Q: The target is a TetR family transcriptional regulator from Parvibaculaceae.

Target sequence: MTPPATAPAKAVATATRAGTPKARAPEAKQARAEALLQAAEAALVDASYHDITMLEIAKRAGLAKGTVYLYYPSKEALFLAVLMHKLDACFVAIDEGLKGDRQSADHIAKVLTGALLGPHALLSLLSLLFSQLEPGAGIDALVDFKRKLSARISDIGSTIEHSGGLKEGEGATLITRACALAIGLQQFASPPPDVIAELAIRAPELKKQPMNVEAELTDTLSDIIKARMSA

Starting nanobody sequence: QVQLVESGGGLVQAGDSLRLSCAASGLTISDYAMGWFRQAPGREREFVASILTFGITYYGTDSVKGRFAISRDNAKNTMYLQMNSLKPEDTAVYYCAAQYYPGNRGSYDYWGQGTQVTVSS

Co-folded model of the target and the binder:
Amino acid sequence: MTPPATAPAKAVATATRAGTPKARAPEAKQARAEALLQAAEAALVDASYHDITMLEIAKRAGLAKGTVYLYYPSKEALFLAVLMHKLDACFVAIDEGLKGDRQSADHIAKVLTGALLGPHALLSLLSLLFSQLEPGAGIDALVDFKRKLSARISDIGSTIEHSGGLKEGEGATLITRACALAIGLQQFASPPPDVIAELAIRAPELKKQPMNVEAELTDTLSDIIKARMSA
Amino acid sequence: QVQLVESGGGLVQAGDSLRLSCAASGLTISDYAMGWFRQAPGREREFVASILTFGITYYGTDSVKGRFAISRDNAKNTMYLQMNSLKPEDTAVYYCAAQYYPGNRGSYDYWGQGTQVTVSS
């Protein structure tokens, strides 16, 4: 069974329209851009954003460093694209988790928490958005990112509103607050390992139980949602 | 010391099921975000699934088809990946990983050695 995909009509029994070098050049360029995106995403499995270089990403994708700039003008622009891809997956997970009849505040909170905390490196990139990615990406990449994000937040906001019986606009506000809260909670709960080790030696009496970001985020979001639900 | 040890891999036929285990020592898995990754020859390591401290789960692309399920048994300090309807494309080394929650700085803190899963057609 052939899916009725958008532009690709490969379910048709006719000869393919792409079979010349000219027709394949746009596909090759798109494939390289996607390979770079995948290479950058894979690099985040192995290292944090700050330790990754454009040279390393080029090597993973089998390309020269200078060639990378034909696709992404900066590391920040590339990682904005990675962030958008991860946010898309996050929004899909929210849509899937909120299918069905109206949901409880606790369920909505758990779905949002899982979507924000479950994907690898999503929250760490999101925490860098305003401090590093936006300032370094260049205005064209930034505008493109914000347009895409705004459209997706509007769509997922409507899903959240329907699920929780919330007023128009409250879903977009909620997801924005959820992101901000998750970033802040992570920072409060994640001191550098050097600091933890030094405190264990110098001041063991200051050792504290780590904050459970998952529990704090879920509980806070549930409270916020309950406060906003229609009577 | 912290150790994550995968088991349950092997050679199977397409359509078979396997259950992978990740036994943890030196850490309590309920305090960590736990995950499965896989790496096929010549491919980048890719995310498969994660389970958070309250049991909330998250799946990568392949789990959208409903074939894989992550779970854990806190009493046994062991995480699982149930893989049903296996395909040759699932052939890879499967790794479990633990990330101190919320110590997520873009990489997992601990990794297992991996277990080979080979699915023949």

A: Every structure and outcome here is a prediction, with no measured affinity behind it.

Q: Numbering each chain sequentially, what does N104K in the nanobody's CDR3 do?

A: It scores far below the starting design. N104 only brushes the target's S124 and Q186, yet with lysine the complex cannot be modelled reliably. Such light contacts do not explain the drop, though a longer, charged side chain may be hard to accommodate.

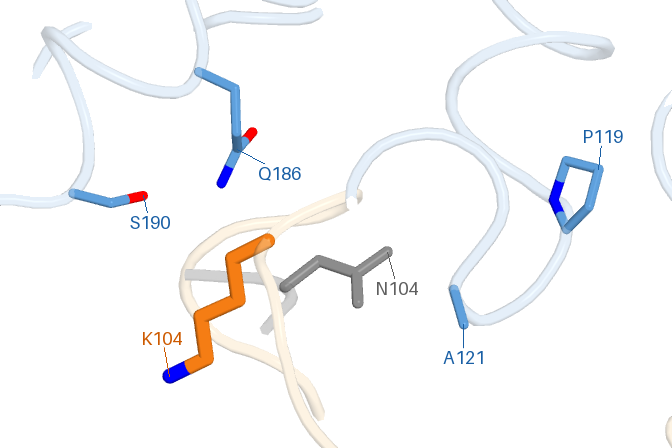
N104K beside target P119, A121, Q186 and S190, with the old side chain gray, the new one orange and target residues blue. Dashes in these pictures mark polar contacts in a single prediction; the text counts only contacts that most of the models share.

Q: How does Y100R, also in CDR3, fare?

A: It scores level with the start and is not kept. Tyrosine rests against the target's P210, whereas arginine just grazes it. Elsewhere, binder K65 meets target E96, and binder S50 loses its hydrogen bond to the backbone of target G118. These changes may offset each other.

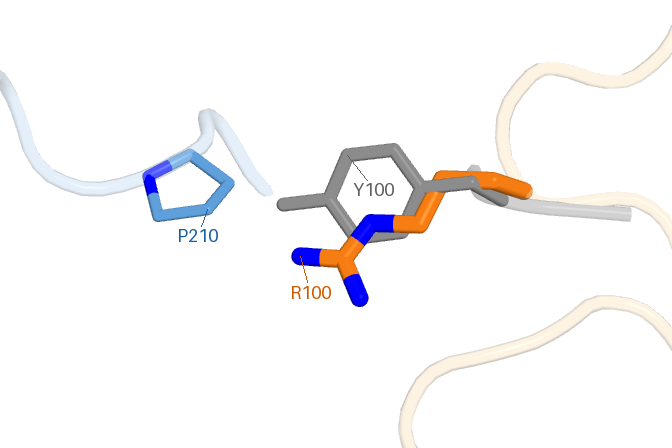
Y100R with target P210.

Q: What about F54H in CDR2?

A: This substitution scores below the start. F54 lies against E214 and A215 on a target helix, and its backbone hydrogen-bonds to E214. Histidine leaves the binding mode uncertain, perhaps because a polar ring suits this patch less than a hydrophobic side chain.

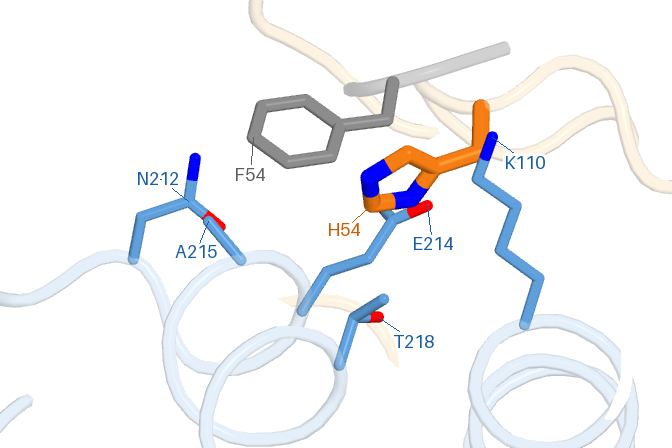
F54H with target K110, N212, E214, A215 and T218.

Q: And Y101L in CDR3?

A: The result is about even, so tyrosine stays. Y101 has no consistent partner on the target at this stage, and leucine only skims the target's P210 and M211. The hydrogen bond from binder S50 to target G118 is again lost, with little apparent cost.

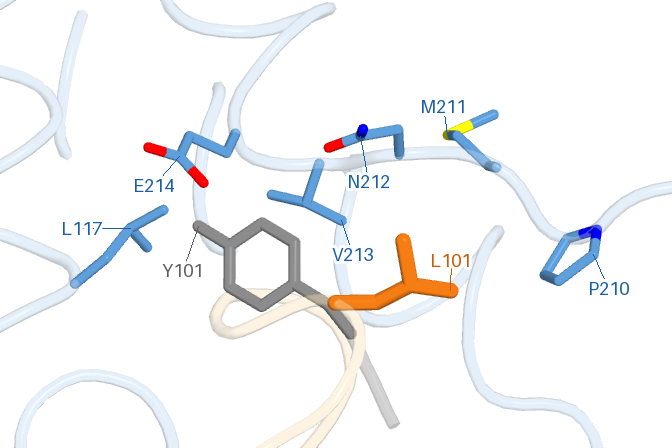
Y101L with target L117, P210, M211, N212, V213 and E214.

Q: What happens with Y108W in CDR3?

A: Tryptophan scores below the starting design. Y108 sits against H120 in a target loop, while the variant has no dependable placement. Both side chains are aromatic, so the larger double ring or the missing hydroxyl may be responsible.

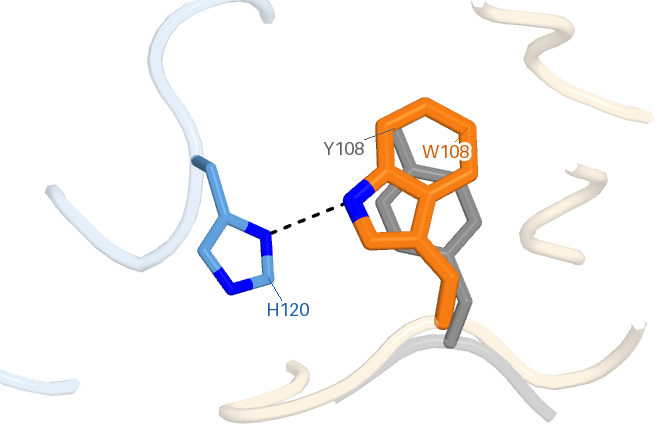
Y108W with target H120.

Q: Next door is S107L. How does that do?

A: It scores above the start and becomes the current lead. Both serine and leucine contact A47 in a target loop, but leucine offers more nonpolar surface to alanine's methyl group. The binder's framework residue F47 also comes to rest on target H120, so the benefit may extend beyond the substituted site.

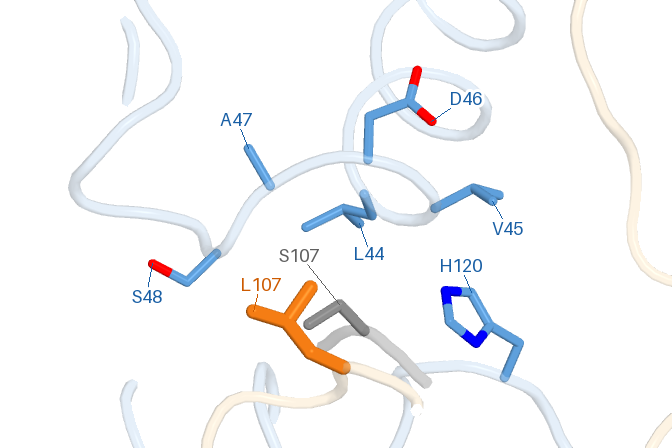
S107L with target L44, V45, D46, A47, S48 and H120.

Q: What does L52V do in CDR2?

A: The variant scores far below the current lead. L52 nestles against the target's L117 and E214, linking two helical stretches. With valine, no reliable complex emerges. It is still hydrophobic, but is shorter and branches nearer the backbone, so it probably cannot fill the same space.

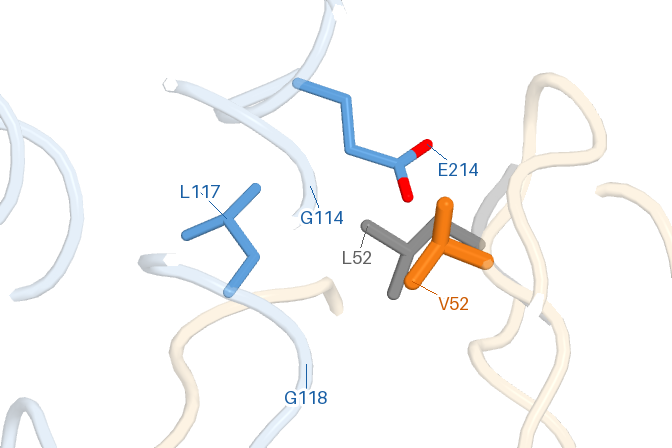
L52V with target G114, L117, G118 and E214.

Q: And its neighbor, with T53K?

A: Lysine scores above the current lead and is carried forward alongside L107. T53 hydrogen-bonds to target N212 and E214, with a further bond from its backbone to E214. K53 keeps only the backbone bond, so the contacts alone do not explain the gain. A positive charge near the glutamate may help, although no salt bridge appears.

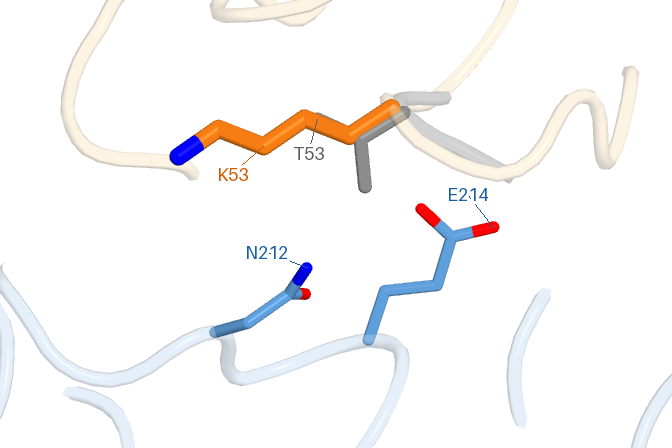
T53K with target N212 and E214.

Q: Back in CDR3, how does G103L compare?

A: It scores below the current lead. The backbone hydrogen bond from G103 to target Q186 survives, and leucine adds packing against the target's L117, L123 and Q186. Extra contacts are therefore no guarantee of improvement. The loop may depend on glycine's small size or its freedom to adopt unusual backbone angles.

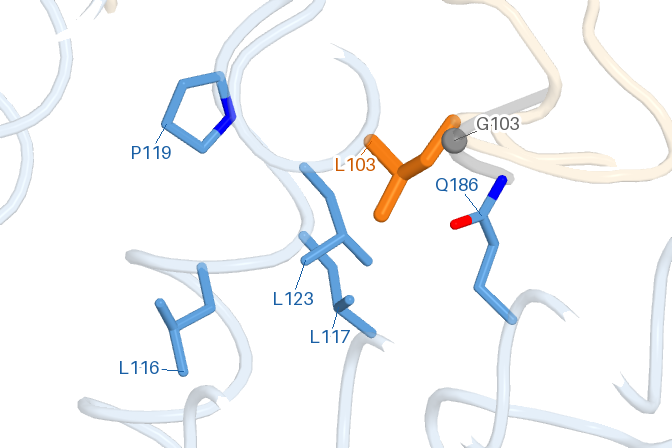
G103L with target L116, L117, P119, L123 and Q186.

Q: What does N104K do now that L107 and K53 are present?

A: Again it scores below the design it is made from, though less severely. Asparagine here grazes target S190, and lysine makes only glancing contact with target Q186, S190 and P193. The added charge finds no acidic partner, which could count against it in both backgrounds.

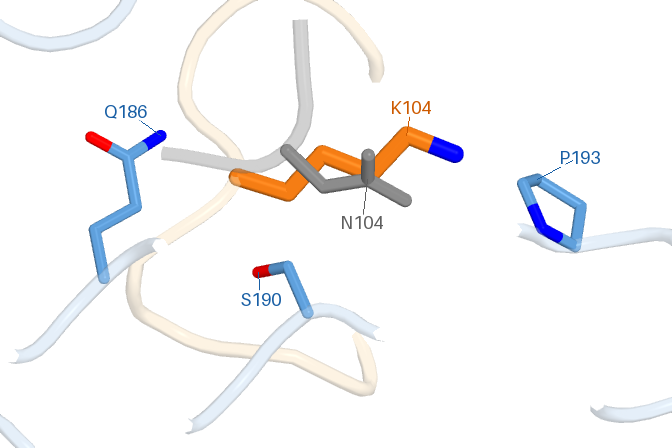
N104K with target Q186, S190 and P193.

Q: How does L107F in CDR3 turn out?

A: Phenylalanine scores below leucine. The ring spreads beyond target A47 to D46 and S48, but the binder's framework residues F37 and F47 both lose contact with target H120. The bulkier group seems to gain local packing at the expense of the neighboring fit.

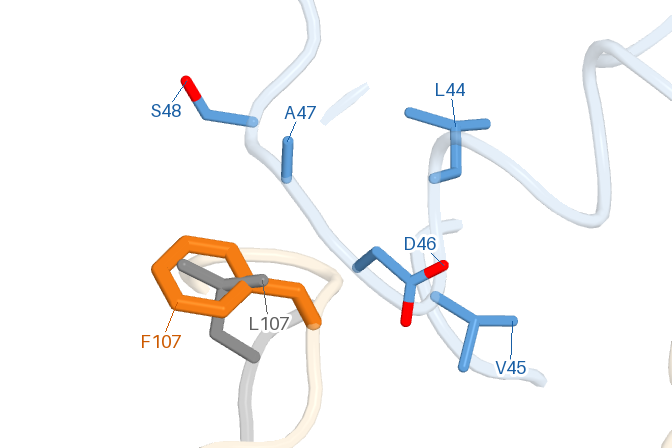
L107F with target L44, V45, D46, A47 and S48.

Q: And L107V?

A: This step scores far below the current lead. Valine touches target A47 and S48, but the nanobody shifts on the target. Binder F37 and F47 leave target H120, and binder I56 leaves target K110. Hydrophobicity alone appears insufficient, and leucine's length and shape probably matter too.

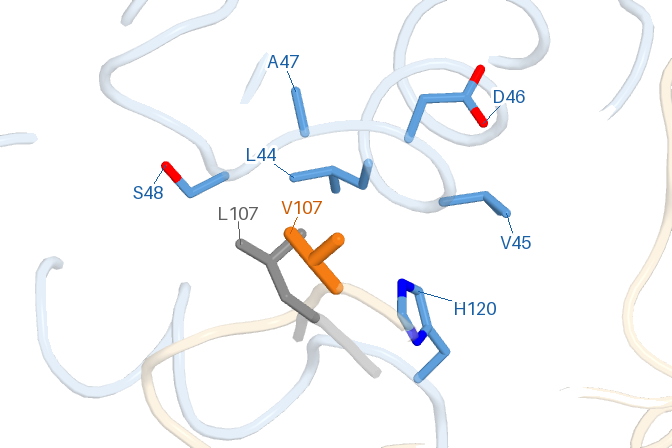
L107V with target L44, V45, D46, A47, S48 and H120.

Q: What comes of L52K in CDR2?

A: It scores far below the current lead. Leucine's fit against target L117 and E214 gives way to an uncertain binding mode. Lysine could in principle pair with the glutamate, but it would also bring a charge beside L117. Together with the valine result, this suggests a need for a nonpolar side chain of leucine's shape.

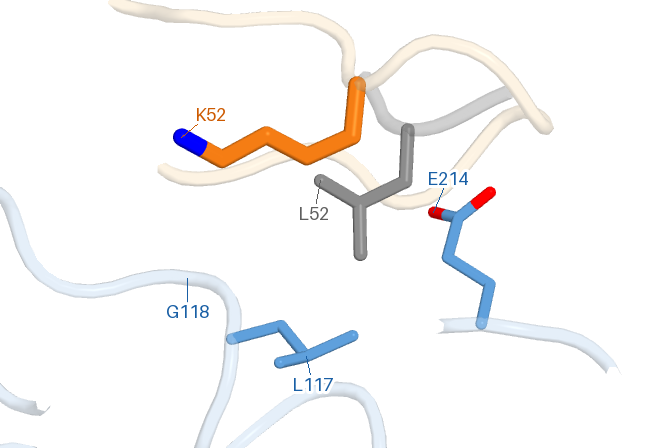
L52K with target L117, G118 and E214.

Q: What about Y58V, also in CDR2?

A: Valine scores far below tyrosine. Y58 covers the target's A93, A115, G118 and P119, and without it the complex cannot be placed with confidence. These small residues plausibly form a shallow surface that suits a broad, flat ring and that valine cannot span.

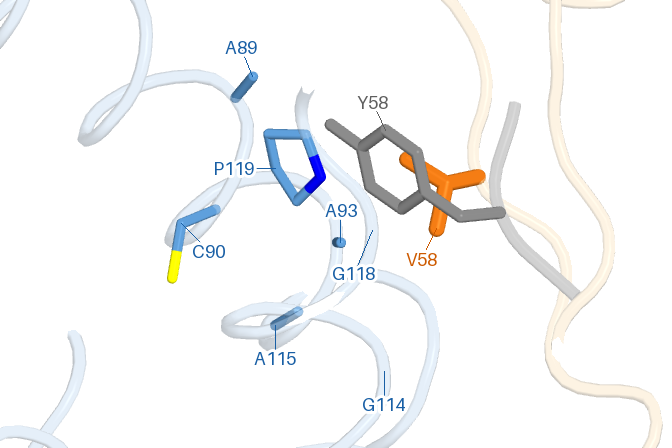
Y58V with target A89, C90, A93, G114, A115, G118 and P119.

Q: L107S restores the original CDR3 residue. What is the effect?

A: The reversion scores far below the current lead. Serine gives up the packing on target A47 and only brushes target L44, V45 and H120. Binder F37 and F47 lose target H120, and binder Y101 loses target P191. All three replacements for L107 break the same framework contacts, suggesting that leucine helps seat that face of the nanobody.

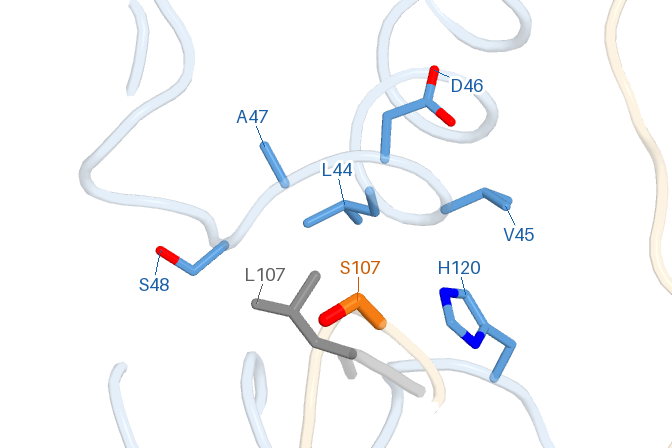
L107S with target L44, V45, D46, A47, S48 and H120.

Q: How does G103R in CDR3 fare?

A: It scores far below the current lead. Glycine bonds to target Q186 through its backbone, while arginine yields no trustworthy arrangement of the two proteins. As with leucine, a large side chain may crowd or strain the loop, and charge could add to the penalty.

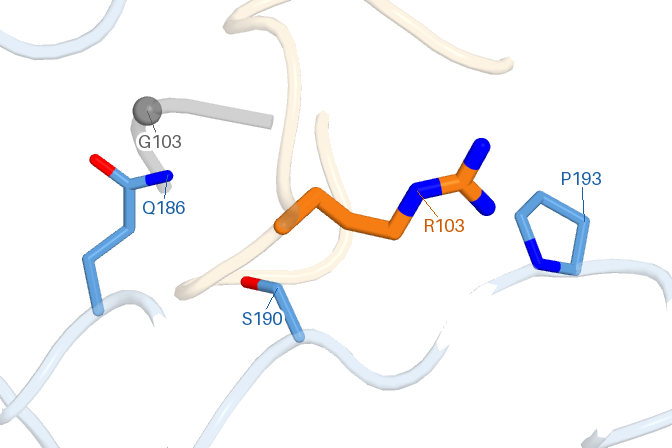
G103R laid onto the current lead's pose, with target Q186, S190 and P193.

Q: And F54I in CDR2?

A: Isoleucine scores above the current lead and is kept. It preserves the backbone hydrogen bond to target E214 and the packing on E214 and A215, while giving up phenylalanine's contact with target N212. Binder K53 now lies against E214 as binder I56 leaves it, and binder Y101 loses target A189. Considering the histidine result too, this site seems to favor hydrophobic character without needing a ring.

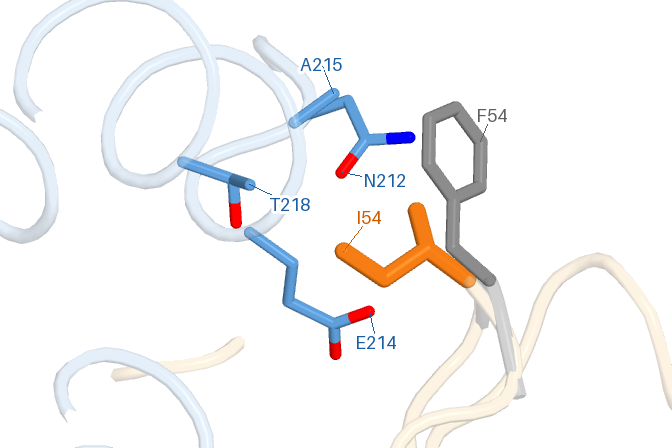
F54I with target N212, E214, A215 and T218.

Q: Which design is best overall?

A: The one combining S107L, T53K and F54I. It scores far above the start, and its interface is predicted with confidence.

Final sequence: QVQLVESGGGLVQAGDSLRLSCAASGLTISDYAMGWFRQAPGREREFVASILKIGITYYGTDSVKGRFAISRDNAKNTMYLQMNSLKPEDTAVYYCAAQYYPGNRGLYDYWGQGTQVTVSS

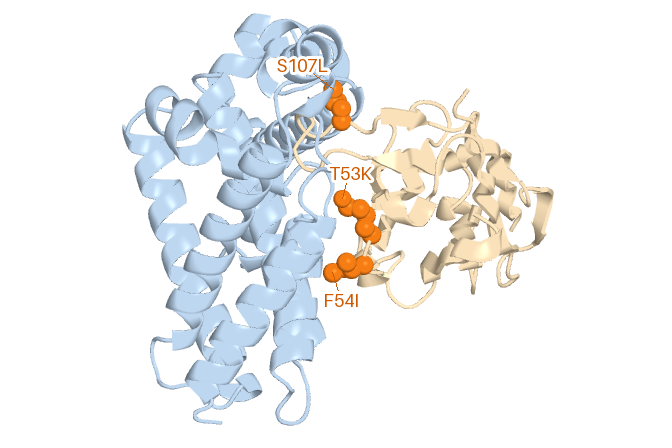
The whole final complex, with the target pale blue, the binder pale orange and side chains that differ from the start as orange spheres.

Q: What does this target want from a binder?

A: In CDR2, the predictions favor leucine at 52 against target L117 and E214, lysine at 53 beside E214, and a compact hydrophobic residue such as isoleucine at 54 over E214 and A215. The backbones of 53 and 54 both hydrogen-bond to E214. Tyrosine at 58 supplies a broad ring across target A115, G118 and P119.

In CDR3, they favor leucine at 107 on target A47, tyrosine at 108 on target H120, and glycine at 103, whose backbone bonds to target S190 in the final model. Positions 100 and 101 each tolerate the one substitution tried.

The framework also takes part, though no step varies it. Binder F37 and F47 meet target H120, binder F37 and W111 meet target V45, and binder E44 and K65 form salt bridges with target R60 and E96, respectively.

The predictions argue against valine or lysine at 52, histidine at 54, valine at 58, bulky residues at 103, lysine at 104, serine, valine or phenylalanine at 107, and tryptophan at 108. Overall, they favor side chains shaped to their patch of the target over those that merely touch more of it.